# Helical minibinder against an Isosphaeraceae GAF domain-containing protein

Target sequence: MSHENGRAAGDHVEALRRLLDARAAGLWYVRGDRLELAAFAPAPDMPGDVALRFRDAVRRVGLDRADLGVVKAVAERSAAVSVAGKLPVEVGSGYWLRAFGAERSVAVPLLDPEGRIRAVLSAALPTLGPPDDEQVVDTIRLHGID

Starting binder: MSEREELREILREIKEIMLEILEIIFKETRKAHEAGDEEGLRVLDEMSKVMKELMKENMRIARQ

Computed backbone of the complex, before any changes:
Amino acid sequence: MSHENGRAAGDHVEALRRLLDARAAGLWYVRGDRLELAAFAPAPDMPGDVALRFRDAVRRVGLDRADLGVVKAVAERSAAVSVAGKLPVEVGSGYWLRAFGAERSVAVPLLDPEGRIRAVLSAALPTLGPPDDEQVVDTIRLHGID
Amino acid sequence: MSEREELREILREIKEIMLEILEIIFKETRKAHEAGDEEGLRVLDEMSKVMKELMKENMRIARQ
Repeated sequence: MSHENGRAAGDHVEALRRLLDARAAGLWYVRGDRLELAAFAPAPDMPGDVALRFRDAVRRVGLDRADLGVVKAVAERSAAVSVAGKLPVEVGSGYWLRAFGAERSVAVPLLDPEGRIRAVLSAALPTLGPPDDEQVVDTIRLHGID
Repeated sequence: MSEREELREILREIKEIMLEILEIIFKETRKAHEAGDEEGLRVLDEMSKVMKELMKENMRIARQ
């Protein structure tokens, strides 16, 4: 992977985080049977150890990890909303949302012209709304068009 | 530059403007919510619905 691809993805994800005033945002590419983290942008006040542990935990994620919203988005072929208060506290998205100080996340699959899911773009938000889930989905989808 | 390429550039510029407007709407919505400003929330909700329809149309045209 070239340095230009990594930097461009990082800027793109940071721009999304700022747009939504999110606790964190991330971009994963679909690679075979896994999602591979391309970029992760934590809020400036995110504890460094939380950001590091998350990157390590989700650098490569099997598509069998149904406890993660980005995997659910791929499996369902649609936006996946995860609400911290409705999820287990010990594993998966429930754990990470709480570690981020986020109440929800929205993960949106990005499709190529043939309808194949090539990537997932996600943001973790500090409140359940406003903006509502549908507005966040639409924003992420529009931001991901390129 | 072809007419198709000019259209795509125009749609990209419109997308950037839409994102700027959405950022403003989101900021003002959070402020109205924190202040309990029910009239402001109603107006901002209407603006959000209009922006959503514009974003959908922009995406539809871009796929042509």

The site on this GAF domain-containing protein comprised helical residues Arg18, Leu19, Leu20, Glu134, Gln135, Asp138, Thr139, Leu142 and His143, plus loop residues Asp21, Gly129, Pro130 and Pro131. The binder was a 64-residue design that met it with two helices. All structures and binding outcomes here were computed, not measured. Each round made one replacement in the best design so far and was compared with that design.

## Round 1: R30K

Binder Arg30, in helix 1, rested against target Asp21. Replacing it with lysine was predicted to be neutral, so arginine stayed. Lys30 formed a salt bridge with Asp21, suggesting that either long, positive side chain suited this acidic neighbor.

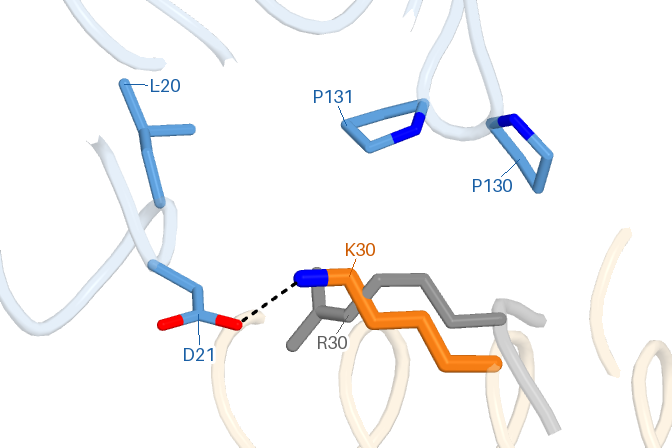
R30K near target Asp21 and Pro130, with the old side chain gray, the new one orange and target residues blue. Only one of the repeated predictions is pictured each time, with dashes for its possible hydrogen bonds; the discussion ignores those that don't recur across predictions.

## Round 2: T29L

Thr29 in binder helix 1 packed against target Pro130. Leucine was expected to enhance affinity and was carried forward. It kept that contact, probably offering the proline ring a better nonpolar surface. Elsewhere, binder Asp45 now lay near the similarly charged target Asp132.

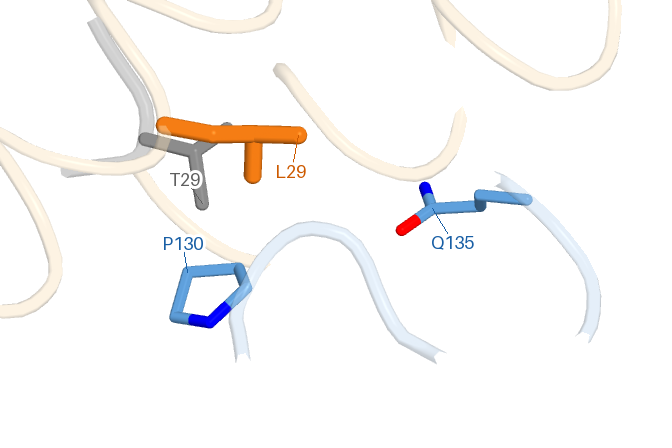
T29L with target Pro130 and Gln135.

## Round 3: H33F

One turn further along, binder His33 also touched target Pro130. The model rated phenylalanine as neutral, and it was not adopted. Phe33 made the same contact, so either ring apparently served.

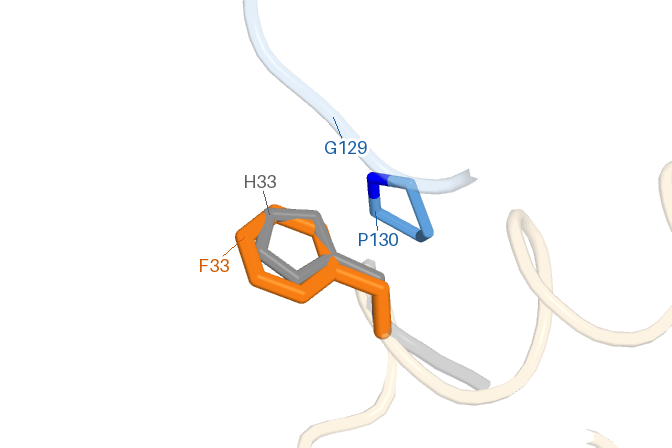
H33F beside target Gly129 and Pro130.

## Round 4: D45H

Asp45 in binder helix 2 hydrogen-bonded to target Gln135 and sat close to target Asp132. Histidine was predicted to be neutral and was set aside. It removed the like-charge pairing and both bonded to and packed against Gln135. However, binder Lys52 lost its salt bridge to target Glu134, which may have cancelled the benefit.

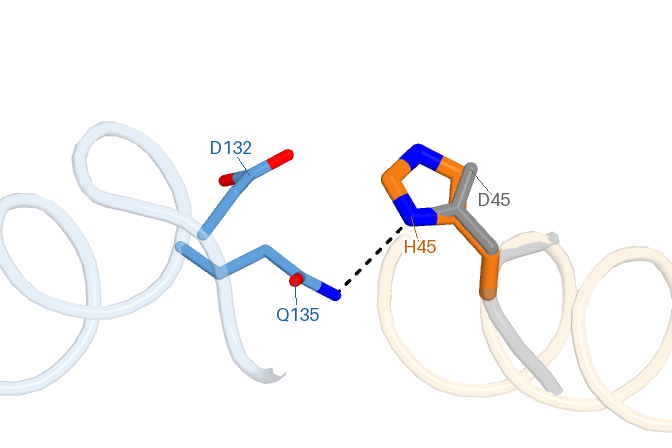
D45H with target Asp132 and Gln135.

## Round 5: F26K

Phe26 in binder helix 1 lay against target Leu20, Pro131 and Thr139. Lysine was predicted to be strongly deleterious and was rejected. The model could no longer place the binder with confidence. A flexible, charged side chain probably could not stand in for an aromatic ring on this largely nonpolar patch.

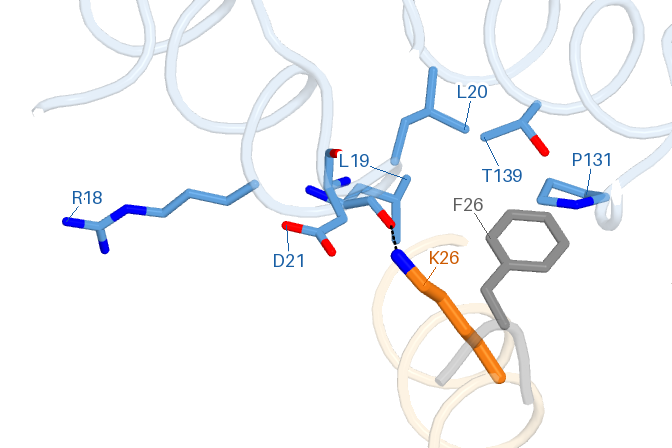
F26K among target Leu19, Leu20, Pro131 and Thr139.

## Round 6: D45N

Binder Asp45, still bonded to target Gln135 and near target Asp132, was changed to asparagine. This replacement was predicted to be beneficial and joined T29L. Asn45 retained the hydrogen bond without the negative charge. Unlike histidine, it was close to aspartate in shape, which may have relieved repulsion without disturbing nearby contacts.

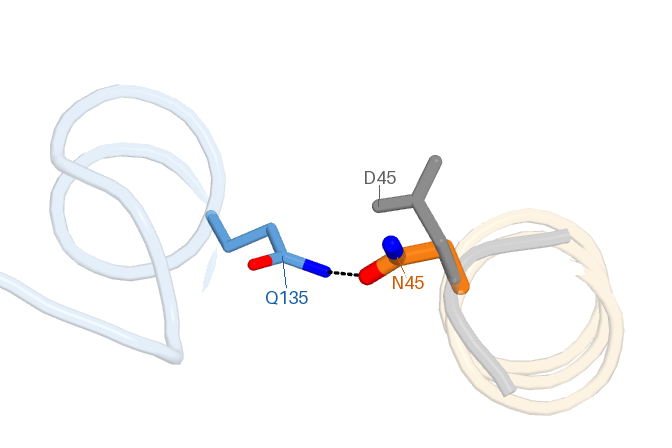
D45N next to target Gln135.

## Round 7: E23Q

Glu23 in binder helix 1 leaned on target Leu19. Glutamine left predicted affinity about the same and was not kept. It preserved the packing and added a hydrogen bond to the backbone of target Arg18. That bond brought no evident gain, perhaps because water would otherwise have satisfied the same groups.

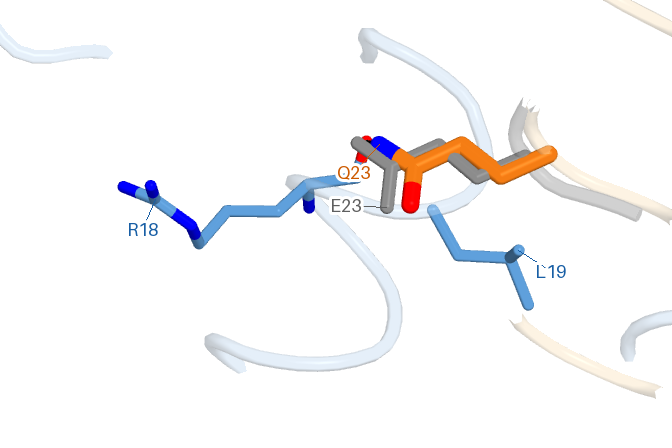
E23Q beside target Arg18 and Leu19.

## Round 8: E6I

Glu6, early in binder helix 1, had no persistent contact with the target. Isoleucine was predicted to be neutral, and glutamate remained. Ile6 made no lasting contact either, consistent with a position outside the interface.

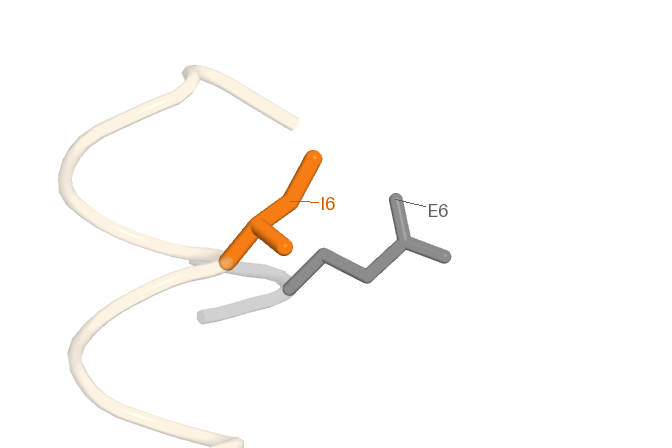
E6I, with no target residue near enough to draw.

## Round 9: L29F

Binder Leu29 packed against target Pro130. Phenylalanine was expected to reduce affinity sharply and was discarded. Phe29 reached both Pro130 and Pro131, while binder His33 shifted from Pro130 to target Thr127. Binder Leu41 also met Pro130, and binder Glu23 met target Arg18. Despite these added contacts, the ring was probably too bulky and altered how the binder sat against the loop.

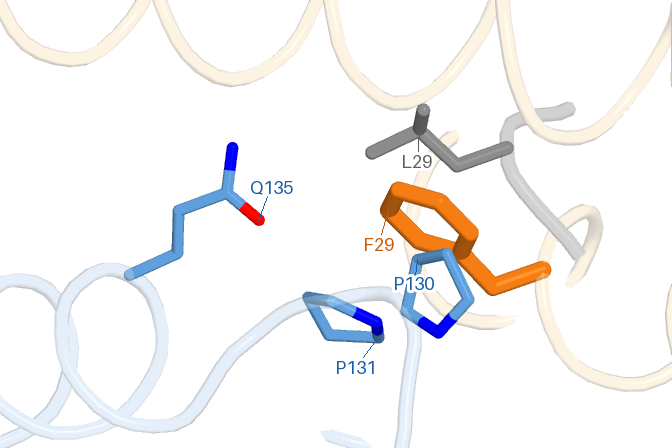
L29F with target Pro130, Pro131 and Gln135.

## Round 10: R30H

In the best design so far, binder Arg30 formed a salt bridge with target Asp21. A change to histidine was predicted to be deleterious, so arginine was retained. His30 lost the bridge and only grazed target Pro130. Shorter and mostly uncharged, it likely lacked the reach and charge that arginine and lysine shared.

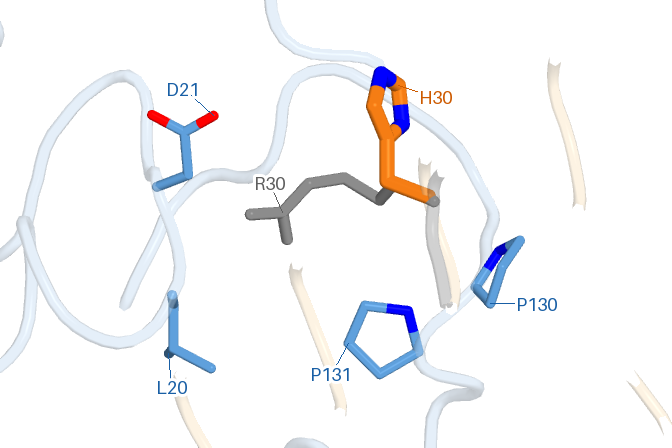
R30H near target Asp21, Pro130 and Pro131.

## Round 11: L22P

Leu22 in binder helix 1 made light contact with target Leu19 and Thr139. With proline, expected affinity fell steeply, and the replacement was dropped. Pro22 only brushed Leu19. So small a contact change hardly explained the loss. More likely, proline, which lacks a backbone amide hydrogen, disrupted the helix.

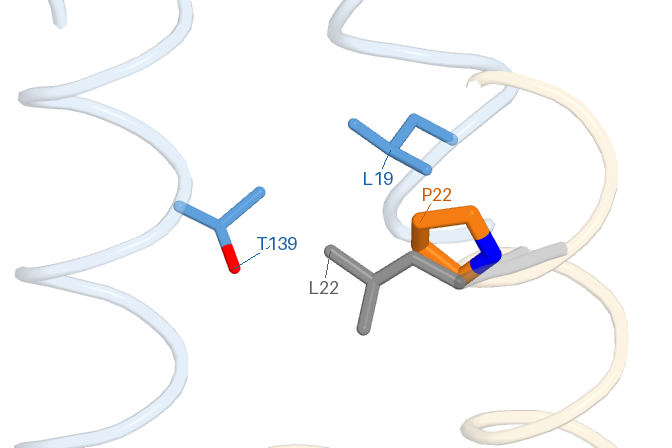
L22P with target Leu19 and Thr139.

## Round 12: S48N

Ser48 in binder helix 2 scarcely reached target Gln135. Asparagine was expected to enhance affinity and became part of the best design so far. Its longer side chain packed against Gln135, plausibly closing a small gap with a compatible polar group. Binder Lys15 also gained a hydrogen bond to the backbone of target His143.

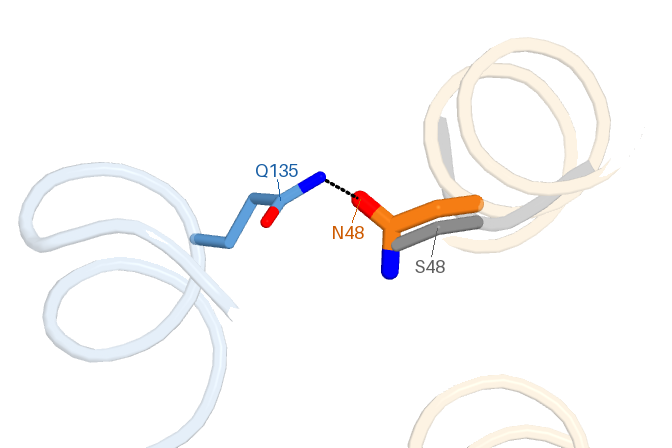
S48N next to target Gln135.

## Round 13: K52Q

Lys52 in binder helix 2 lay along target Asp138 and Leu142. Glutamine was predicted to be deleterious and was not adopted. Gln52 kept the Leu142 contact and hydrogen-bonded to target Thr139, but left Asp138. Binder Lys15 traded its backbone bonds to target Leu142 and His143 for a salt bridge with target Asp146, and packing along helix 1 shifted. Losing a positive charge beside target Glu134 and Asp138 was a plausible cause.

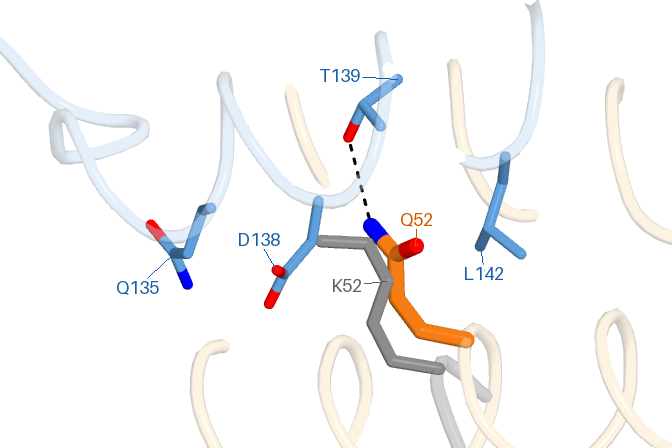
K52Q with target Asp138, Thr139 and Leu142.

## Round 14: M55A

Met55 in binder helix 2 packed against target Leu142. Alanine was predicted to be strongly beneficial and was carried forward. Ala55 still touched Leu142, which binder Lys15 and Met18 now packed against too. Binder Leu19 gained contact with target Leu19, while binder Leu22 lost target Thr139. The smaller side chain may have let the helices settle more closely around Leu142.

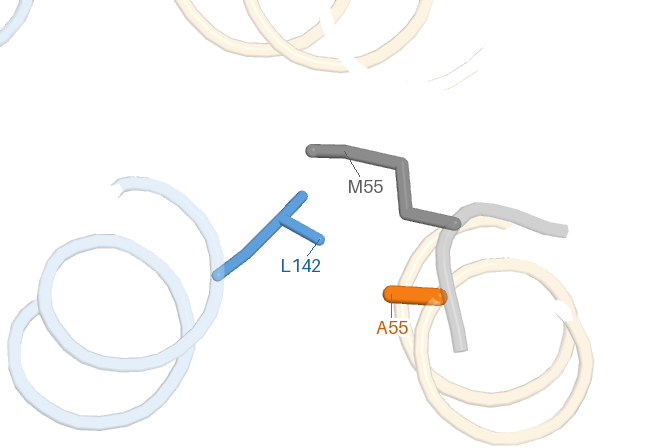
M55A beside target Leu142.

## Round 15: N48A

Binder Asn48 now both packed against and hydrogen-bonded to target Gln135. Alanine was expected to reduce affinity, so asparagine stayed. Ala48 made only glancing contact with Gln135. Binder Met18 also lost target Leu142, and binder Leu19 and Phe26 lost target Leu19. Like serine, alanine was probably too short to engage Gln135 well.

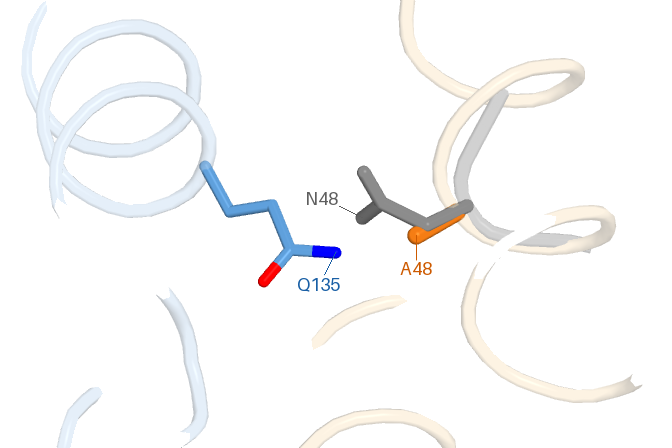
N48A next to target Gln135.

## Round 16: E20D

Glu20 in binder helix 1 had no stable partner on the target. Shortening it to aspartate was predicted to be neutral, and glutamate was kept. Asp20 likewise stayed out of contact and carried the same charge, so little difference was likely.

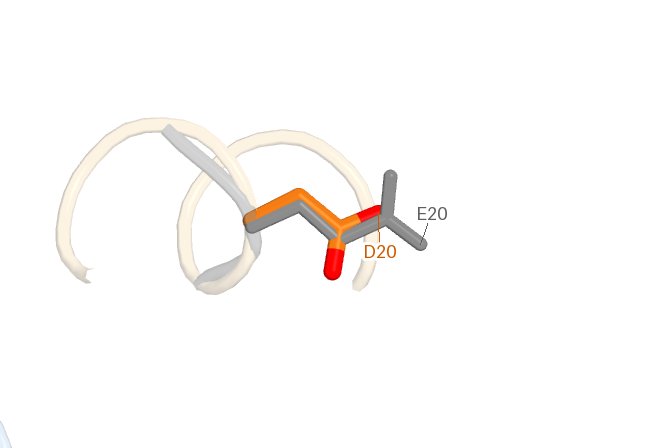
E20D, with no target residue close enough to show.

## Final design

The best design overall combined T29L, D45N, S48N and M55A. It was predicted to bind far better than the starting design, with a confidently modelled interface.

Final binder: MSEREELREILREIKEIMLEILEIIFKELRKAHEAGDEEGLRVLNEMNKVMKELAKENMRIARQ

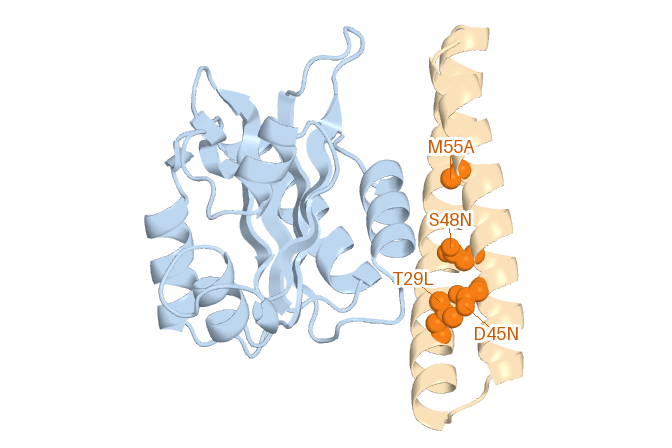
The final complex, with the target pale blue, the binder pale orange and side chains that differ from the start as orange spheres.

## What the predictions favor

On helix 1, the predictions favor a large nonpolar side chain at binder position 26, where phenylalanine contacted target Leu19, Leu20, Pro131, Gln135 and Thr139. Against target Pro130, they favor leucine at binder position 29 and accept either histidine or phenylalanine at 33. Binder position 30 suits arginine or lysine near target Asp21, although that contact did not persist in the final model.

On helix 2, they favor uncharged amides at binder positions 45 and 48, bonded to target Gln135, and lysine at 52, paired with target Glu134 and Asp138. A small residue at binder position 55 suits target Leu142, which binder Lys15, Met18 and Leu19 also covered.

The predictions argue against proline at binder position 22, lysine at 26, phenylalanine at 29, histidine at 30, a negative charge at 45, very short side chains at 48 and loss of the positive charge at 52.